Substitutions in a nanobody against a cystatin domain

The target is a cystatin domain-containing protein from the IRL clade, and the sequence shown may be just one domain of it. The binding site spans several strands and their neighboring loops, mixing hydrophobic and polar side chains.

Target sequence: MKFQSIVFLIVVMLASTDKNQAIPPEGGSSNNVSDPHVIDIANFAVTEFNKGNILLLKLKLVKVIKAESQVLVGGFVNNQLTISASQRFNYDIHKYEAVVLEKPSEQFRNLTSFKRVHD

Starting nanobody sequence: QVQLVESGGGLVQAGGSLRLSCVVSGSISNIIMTGWYRQAPGKQRELVAAIFSSGITYYVDSVKGRFTISKDNAKKTVYLQMNSLKPEDTADYFCNLDYQRPRLRSVWGQGTQVTVSS

Predicted complex (target, then binder):
Amino acid sequence: MKFQSIVFLIVVMLASTDKNQAIPPEGGSSNNVSDPHVIDIANFAVTEFNKGNILLLKLKLVKVIKAESQVLVGGFVNNQLTISASQRFNYDIHKYEAVVLEKPSEQFRNLTSFKRVHD
Amino acid sequence: QVQLVESGGGLVQAGGSLRLSCVVSGSISNIIMTGWYRQAPGKQRELVAAIFSSGITYYVDSVKGRFTISKDNAKKTVYLQMNSLKPEDTADYFCNLDYQRPRLRSVWGQGTQVTVSS
Repeated sequence: MKFQSIVFLIVVMLASTDKNQAIPPEGGSSNNVSDPHVIDIANFAVTEFNKGNILLLKLKLVKVIKAESQVLVGGFVNNQLTISASQRFNYDIHKYEAVVLEKPSEQFRNLTSFKRVHD
Repeated sequence: QVQLVESGGGLVQAGGSLRLSCVVSGSISNIIMTGWYRQAPGKQRELVAAIFSSGITYYVDSVKGRFTISKDNAKKTVYLQMNSLKPEDTADYFCNLDYQRPRLRSVWGQGTQVTVSS
């Protein structure tokens, strides 16, 4: 019924069509990895992941490699990040994919996925 | 094409319960979020509850402790259990699904009316 209006609003933020464009295949918007908000989301993801781990396995954020966001119905924003992070007591750096759900109007934020990626 | 069909609405006395169902049909992949929204006459549609692919749930304050959103992936169905209903819960209730394959899509159901009498 109102799919055209929702799609139009999303297109301005995320992507306009089903065609391959510079916008990520997930239909999200690519964000600047140096953006303070993106870095804050990445730090939140690492902090939340660390809550369930022993000290030696805790991670330290090194950098954000890639950040994408999708504006969802209901005022939610789904953030998909690729980050590099190191364990607290060694120098090995690995890549991780993190997904952080936000509802900015409610200052709601939740880590929904955190996985190591290879390569 | 993805379609949503809501059911379970009706007339109920205050303090009563209803269970809404939202059946999802069509080829679905990569669901991000399913939610229940409501619209009372003369008001804007508002979020009631959402459930994410991770299983995380979100409720607006006015329904916390009374409403429960859940899903059954095998039946492709999302439920809203509404307990301790109040007259101010009277509205059309709509199911919404956000999914991505290959692009972000959003789809709405036709709605089901809930009327709570004093």

Residues are numbered sequentially along each chain, not by an antibody scheme. All structures and binding effects are computed estimates, untested by experiment. Each step alters the incumbent, the best binder so far, and is compared with it. Substitutions carry forward only when the variant becomes the incumbent.

1. Does p.Asn96Leu, in CDR3, weaken the interaction with the target? Prediction: Yes, greatly. The binder's Asn96 rests against target Val73, so a hydrophobic replacement looks reasonable, yet the variant has no reliable pose. The polar amide may support the loop's shape, though the contacts cannot establish this.

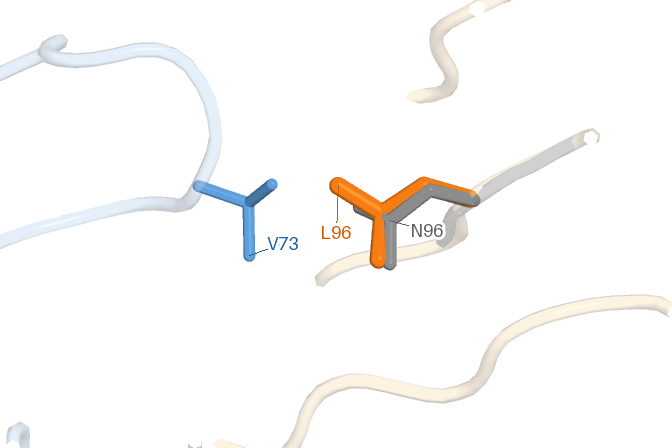
The p.Asn96Leu variant is overlaid on the earlier pose near target Val73, with the old side chain gray, the new one orange and target residues blue. Throughout, dashed lines are the polar contacts of just the one model drawn; the text follows the consensus of the predictions, so the two can differ.

2. What is the effect of p.Phe52Trp, in CDR2, on binding? Prediction: Strongly negative. The binder's Phe52 lies against target Phe76 and Leu101, whereas the tryptophan variant cannot be placed with confidence. The larger ring probably exceeds the room available.

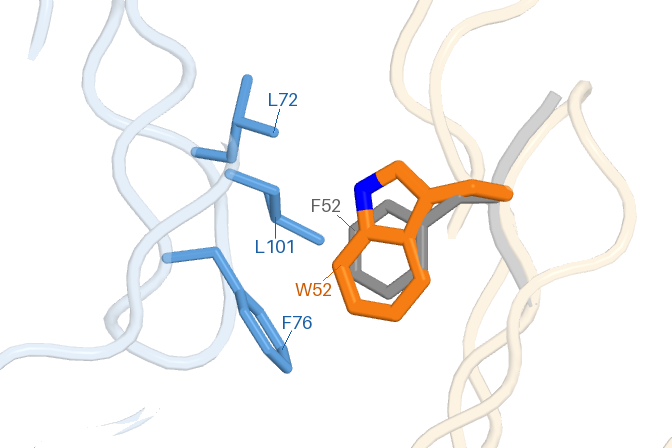
The p.Phe52Trp variant is overlaid on the earlier pose beside target Leu72, Phe76 and Leu101.

3. Is a colleague right that combining p.Met33Leu, p.Ser54Asn and p.Asp98Gln gives poorer binding? Prediction: No, the variant binds more strongly and becomes the incumbent. In a shifted pose, CDR1's Leu33 keeps target Phe76 but trades Leu72 and Val73 for Leu101. In CDR2, Asn54 retains serine's contact with target Thr112 and adds hydrogen bonds to Asn110 and the Leu111 backbone. In CDR3, Gln98 preserves aspartate's packing against target Leu72 and Val73 and its bond to the Val73 backbone. Binder Tyr37 loses its bond to target Gly74, and binder Asn96 eases off Val73. New hydrogen bonds and removal of a charge beside hydrophobic residues could both help, but no substitution can take sole credit.

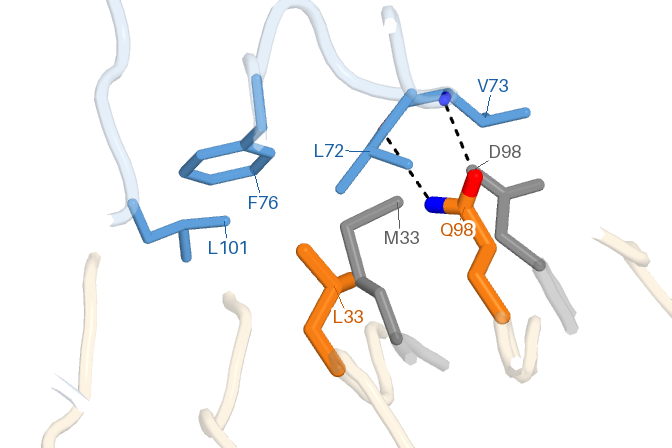
Substitutions p.Met33Leu and p.Asp98Gln appear with target Leu72, Val73, Phe76 and Leu101.

4. Determine whether binding rises after p.Ser53Thr, in CDR2. Prediction: No, it falls. Serine only grazes target Thr112, and threonine makes no lasting contact. So small a change in contacts hardly explains the loss; the added branch may disturb the loop.

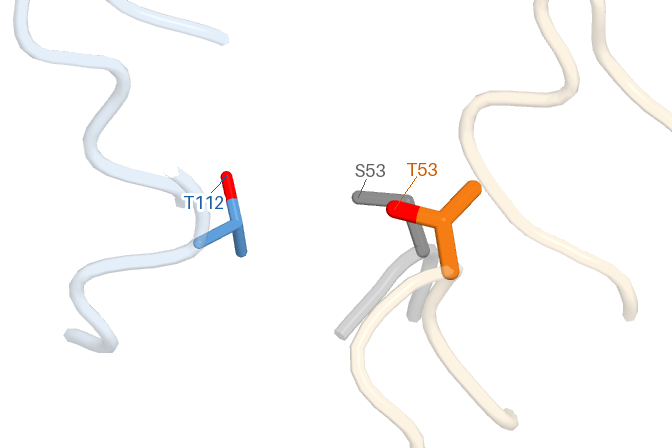
Substitution p.Ser53Thr appears near target Thr112.

5. Does p.Phe52Leu weaken the interaction? Prediction: No, the interaction tightens, and this variant becomes the incumbent. The binder's Phe52 now touches target Phe76, Leu101, Phe108, Asn110 and Thr112, and leucine keeps all but Phe76. Binder Leu47 gains target Lys103, while binder Leu33 loses Leu101. Together with the tryptophan result, this suggests that a smaller hydrophobic side chain fits the spot more comfortably.

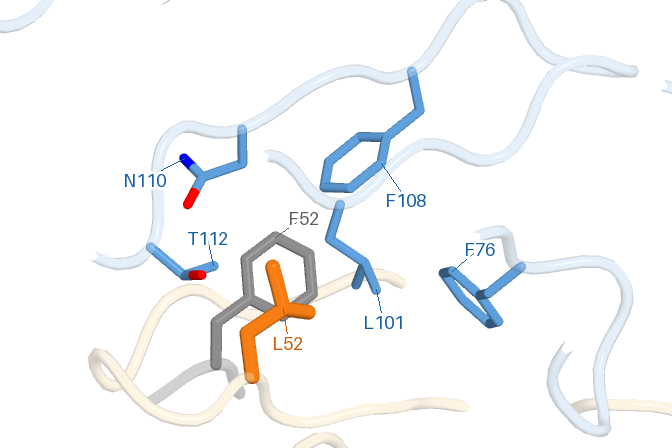
Substitution p.Phe52Leu appears among target Phe76, Leu101, Phe108, Asn110 and Thr112.

6. How does p.Ile56Val, in CDR2, affect binding? Prediction: Positive. The variant becomes the incumbent. Both side chains rest on target Asn110, and binder Leu47 loses its contact with target Lys103. Valine keeps the branched shape with one carbon fewer, but the contacts do not explain the gain.

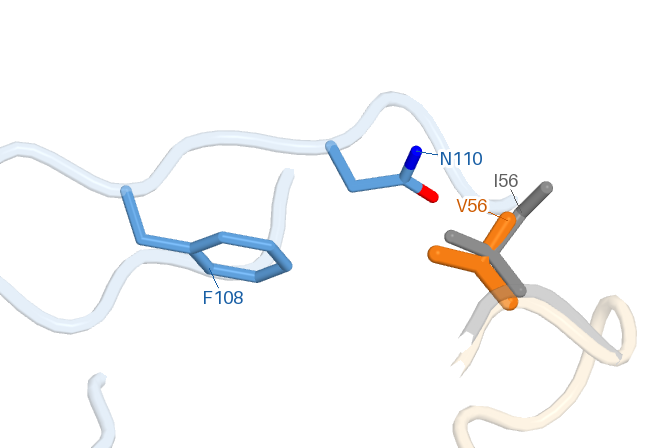
Substitution p.Ile56Val appears beside target Phe108 and Asn110.

7. A colleague expects poorer binding from p.Ile32Gln, p.Ala50Phe and p.Tyr58Arg together; is that so? Prediction: Yes, much poorer. In the incumbent, CDR1's Ile32 touches target Asn78, while CDR2's Ala50 and Tyr58 both meet target Phe76, with Tyr58 also covering Lys103 and Phe108. No dependable pose emerges for the variant. Crowding at position 50 or an arginine near target Lys103 could be responsible.

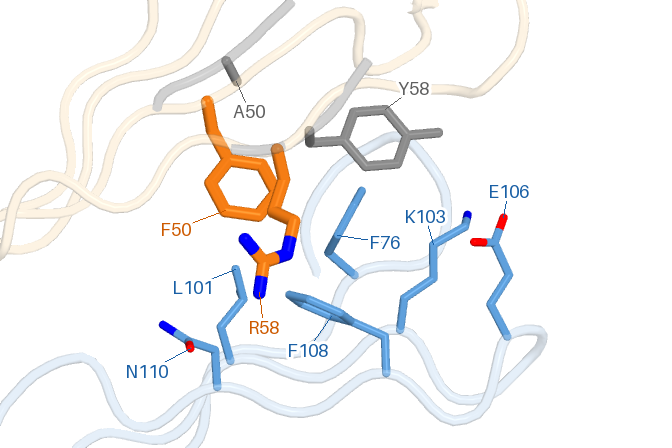
Substitutions p.Tyr58Arg and p.Ala50Phe appear with target residues including Phe76, Lys103 and Phe108.

8. Determine whether binding rises after p.Ser53Gln, p.Asn96Gln and p.Gln100Tyr. Prediction: No, it falls sharply. The binder's Gln53 turns a glancing contact with target Thr112 into packing and a hydrogen bond, while position 96 still only brushes target Val73. In CDR3, Tyr100 gives up glutamine's hydrogen bond to target Gln80 and leans on Gln70. That lost bond may matter, but the individual effects cannot be separated.

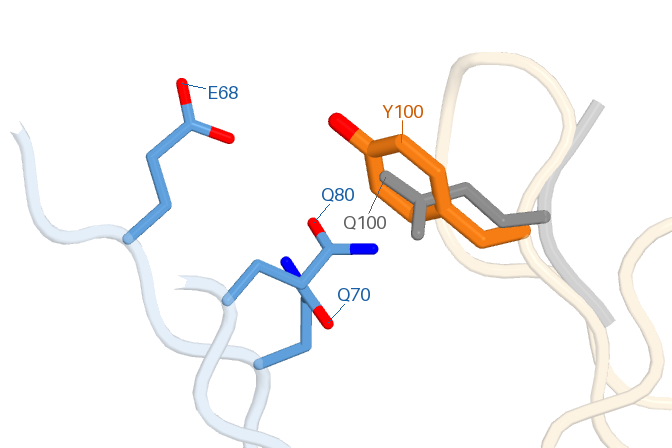
Substitution p.Gln100Tyr appears near target Glu68, Gln70 and Gln80, with the old binder overlaid on the new pose.

9. Do p.Leu33Tyr, p.Ala50Met and p.Ser53His together weaken the interaction? Prediction: Yes, severely. The binder's Leu33 and Ala50 both sit against target Phe76, and Ser53 skims target Thr112. With all three enlarged, the pose is uncertain. Overfilling the space around Phe76 is one plausible cause.

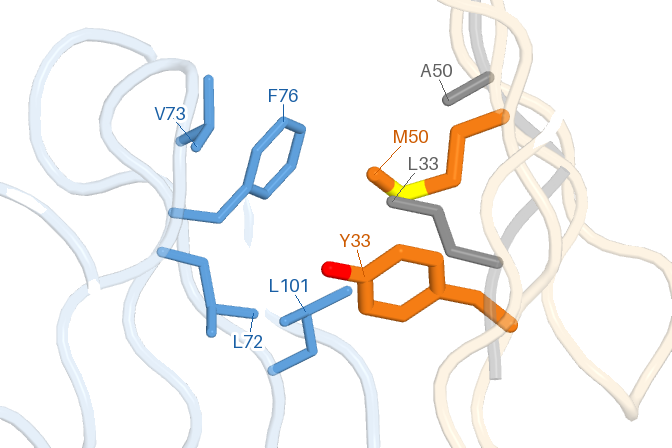
Substitutions p.Leu33Tyr and p.Ala50Met appear with target Leu72, Val73, Phe76 and Leu101.

10. What is the combined effect of p.Ser53Pro, p.Tyr58His and p.Asn96Ser? Prediction: Strongly negative. The binder's His58 keeps tyrosine's contacts with target Phe76, Lys103 and Phe108 and adds a hydrogen bond to Glu106. Positions 53 and 96 remain marginal to the interface. The contacts leave the drop unexplained, although proline could strain CDR2.

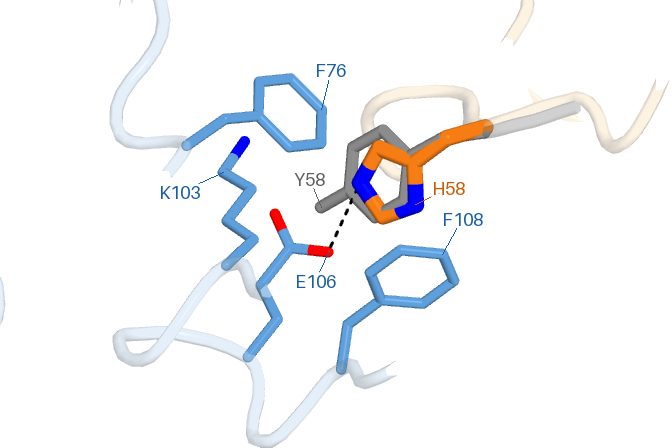
Substitution p.Tyr58His appears among target Phe76, Lys103, Glu106 and Phe108.

11. Is it true that the variant with p.Asn54Gln, p.Asn96Met and p.Gln98Tyr binds more poorly? Prediction: Yes, by a wide margin. The binder's Gln54 still bonds to target Asn110 but loses the Leu111 backbone and Thr112. Met96 loses asparagine's faint touch on target Val73, and Tyr98 keeps its backbone bond to Val73 but no longer packs against it. The pose shifts, and binder Leu47 leaves target Phe76. New contacts elsewhere apparently fail to compensate.

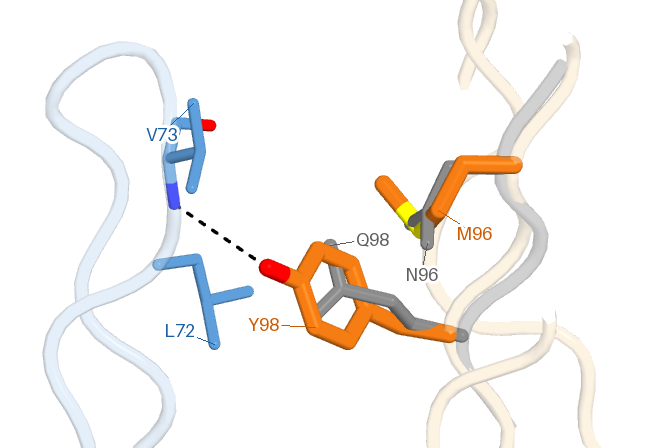
Substitutions p.Gln98Tyr and p.Asn96Met appear near target Leu72 and Val73, with the old binder overlaid on the new pose.

12. Determine whether binding rises after p.Asn54Asp. Prediction: No, it declines. Aspartate keeps the hydrogen bond to target Asn110 and the contact with Thr112, but the bond to the Leu111 backbone disappears and the pose moves. Asparagine's amide can donate a hydrogen bond and a carboxylate cannot, which probably accounts for the difference.

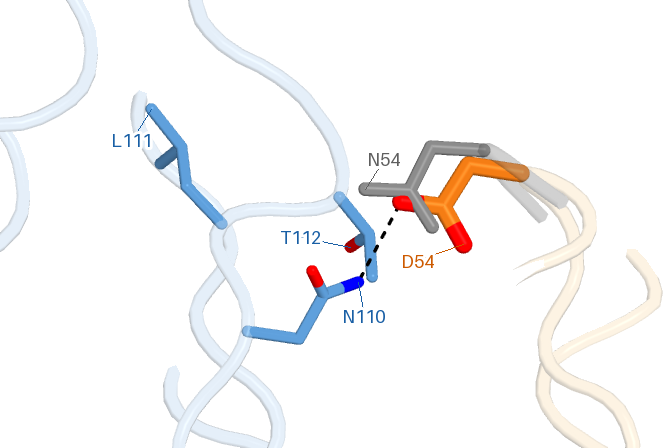
Substitution p.Asn54Asp appears beside target Asn110, Leu111 and Thr112.

13. Do p.Ile32Leu, p.Asn54Tyr and p.Gln100Tyr together weaken the interaction? Prediction: Yes, greatly. The variant has no trustworthy pose. It alters the residue touching target Asn78 and removes the amides that bond to target Asn110, Leu111 and Gln80. Bulky rings may be poor stand-ins for those amides, but none of the changes is isolated.

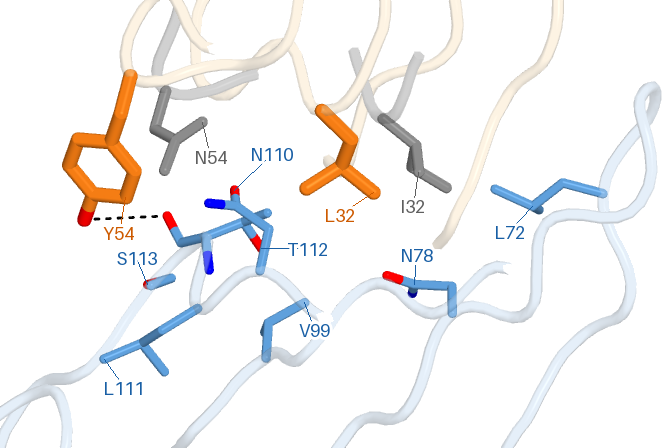
Substitutions p.Asn54Tyr and p.Ile32Leu appear with target residues including Asn78, Asn110, Leu111 and Thr112.

14. How does p.Ser106Val, in CDR3, affect binding? Prediction: Neutral. The incumbent stays. Serine lightly touches target Pro25 and Val73, whereas valine packs against Val73, and binder Ile32 gains target Leu72. Extra hydrophobic contact here seems tolerated but unrewarded.

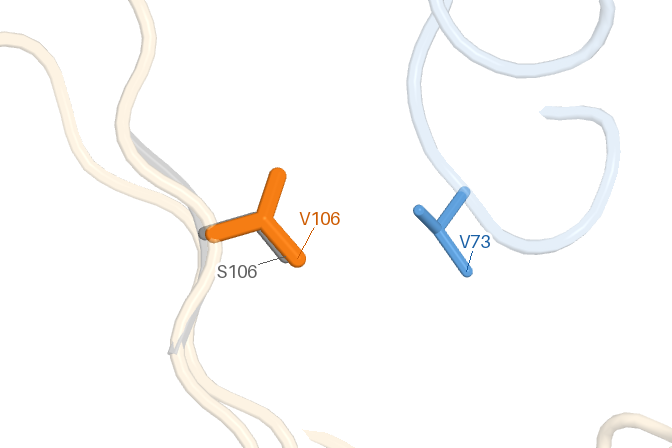
Substitution p.Ser106Val appears beside target Val73, with the old binder overlaid on the new pose.

15. Is a colleague right to expect poorer binding from p.Tyr58Asn, p.Gln98Glu and p.Gln100Arg? Prediction: Yes, far poorer. The binder's Asn58 keeps target Phe76 and Phe108 but exchanges packing on Lys103 for a hydrogen bond to Glu106. Glu98 loses the bond to the target's Val73 backbone, while Arg100 keeps the bond to target Gln80 and adds contact with Gln70. Both the missing ring and a charge beside hydrophobic residues could contribute.

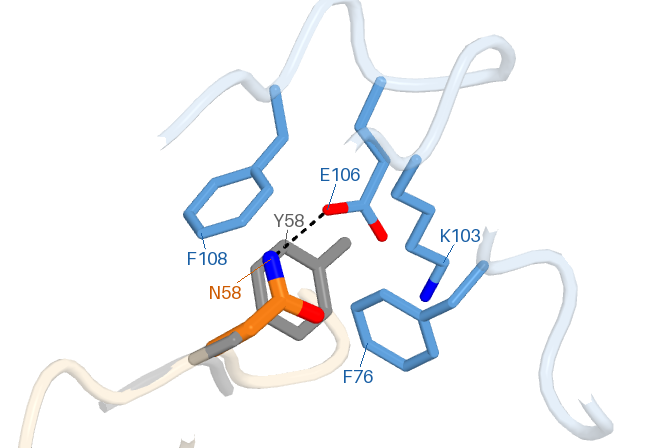
Substitution p.Tyr58Asn appears among target Phe76, Lys103, Glu106 and Phe108.

16. Determine whether binding rises after p.Ile32Leu, p.Leu52Phe and p.Asn54Val. Prediction: No, it falls steeply. The binder's Leu32 still touches target Asn78. Phe52 keeps target Leu101 but swaps Phe108, Asn110 and Thr112 for Leu72 and Phe76, and Val54 retains Thr112 without either hydrogen bond. The pose shifts, separating binder Tyr37 from target Val73 and binder Leu33 from Phe76. The loss is consistent with steps 5 and 12.

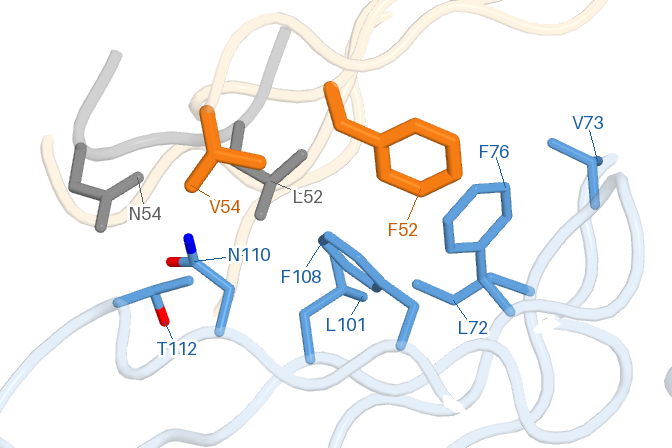
Substitutions p.Leu52Phe and p.Asn54Val appear with target residues including Phe76, Leu101, Asn110 and Thr112.

17. Do p.Ile32Val, p.Leu33Tyr and p.Ser106Glu together weaken the interaction? Prediction: Yes, severely. The original residues touch target Asn78, Phe76 and, faintly, Pro25 and Val73, but the variant's placement is unresolved. Tyrosine at position 33 is shared with step 9 and may crowd Phe76, though it is never tried alone.

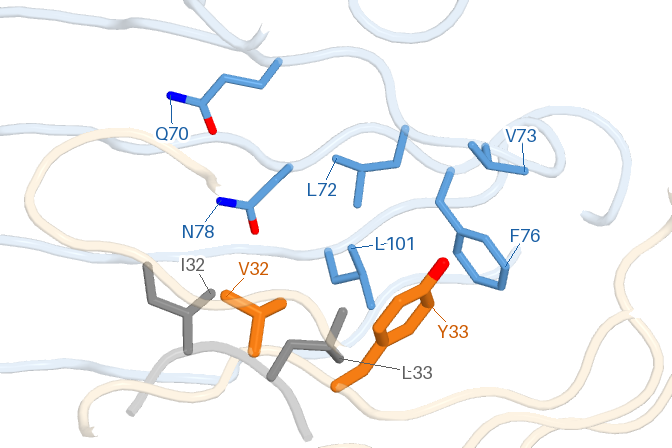
Substitutions p.Leu33Tyr and p.Ile32Val appear with target residues including Leu72, Phe76 and Asn78.

18. What is the effect of p.Tyr58Asn by itself? Prediction: Strongly negative. In a shifted pose, asparagine still touches target Phe76 and Phe108, stops packing against Lys103, and forms hydrogen bonds to Lys103 and Glu106. Exposed polar bonds compete with water and probably cannot replace tyrosine's broad ring. This substitution alone could account for the drop in step 15.

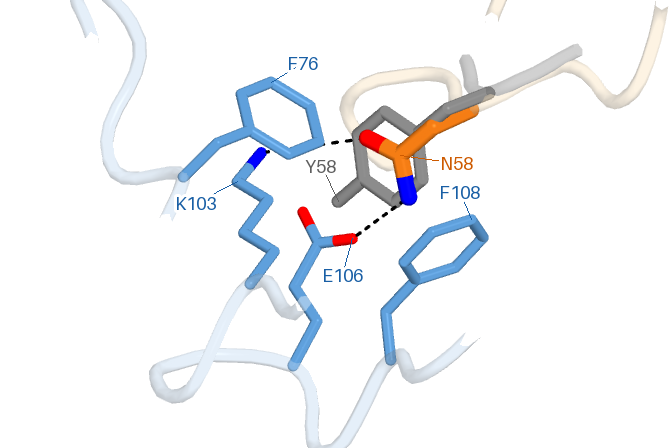
Substitution p.Tyr58Asn appears with target Phe76, Lys103, Glu106 and Phe108.

19. Is it true that combining p.Ile32Pro, p.Leu52Ile and p.Tyr58Ile gives poorer binding? Prediction: Yes, much poorer. The binder's Pro32 loses target Asn78, Ile52 loses Phe108 and Thr112, and Ile58 trades Lys103 for Glu106. As the pose shifts, binder Asn54 loses target Leu111 and Thr112, and binder Asp61 approaches the like-charged target Glu106. Hydrophobicity without the matching shape seems insufficient, though the blame cannot be apportioned.

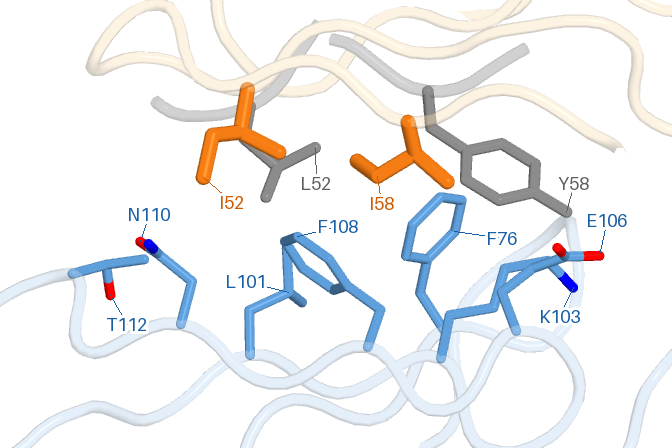
Substitutions p.Leu52Ile and p.Tyr58Ile appear with target residues including Phe76, Leu101, Lys103 and Phe108.

The best design overall comes from step 6 and carries p.Met33Leu, p.Phe52Leu, p.Ser54Asn, p.Ile56Val and p.Asp98Gln. It is predicted to bind far better than the starting nanobody, with a confidently modeled interface.

Final nanobody sequence: QVQLVESGGGLVQAGGSLRLSCVVSGSISNIILTGWYRQAPGKQRELVAAILSNGVTYYVDSVKGRFTISKDNAKKTVYLQMNSLKPEDTADYFCNLQYQRPRLRSVWGQGTQVTVSS

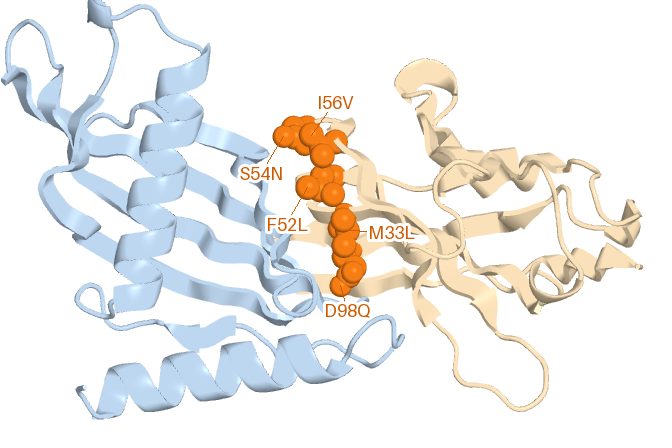
The final complex shows the target in pale blue and the binder in pale orange, with side chains that differ from the start as orange spheres.

For this target, the predictions favor close hydrophobic packing secured by neutral hydrogen bonds. Binder Leu33, Leu47, Ala50 and Tyr58 surround target Phe76, with the tyrosine ring extending over Lys103 and Phe108. Along the neighboring target residues Leu101 and Asn110, the binder does best with moderate bulk: leucine at 52 and valine at 56. Asparagine at 54 supplies a short amide for target Asn110 and the Leu111 backbone. On the other side, binder Tyr37 and Gln98 bond to the target's Val73 backbone, binder Leu104 and Trp108 cover target Leu72 and Val73 respectively, and binder Gln100 bonds to target Gln80.

The predictions also favor keeping the binder's Ser53 and Asn96, despite their slight contacts. Single substitutions argue against tryptophan at 52, threonine at 53, aspartate at 54, asparagine at 58 and leucine at 96. Larger side chains at 33 and 50 and a negative charge at 98 also look unfavorable, although that evidence comes only from combined changes.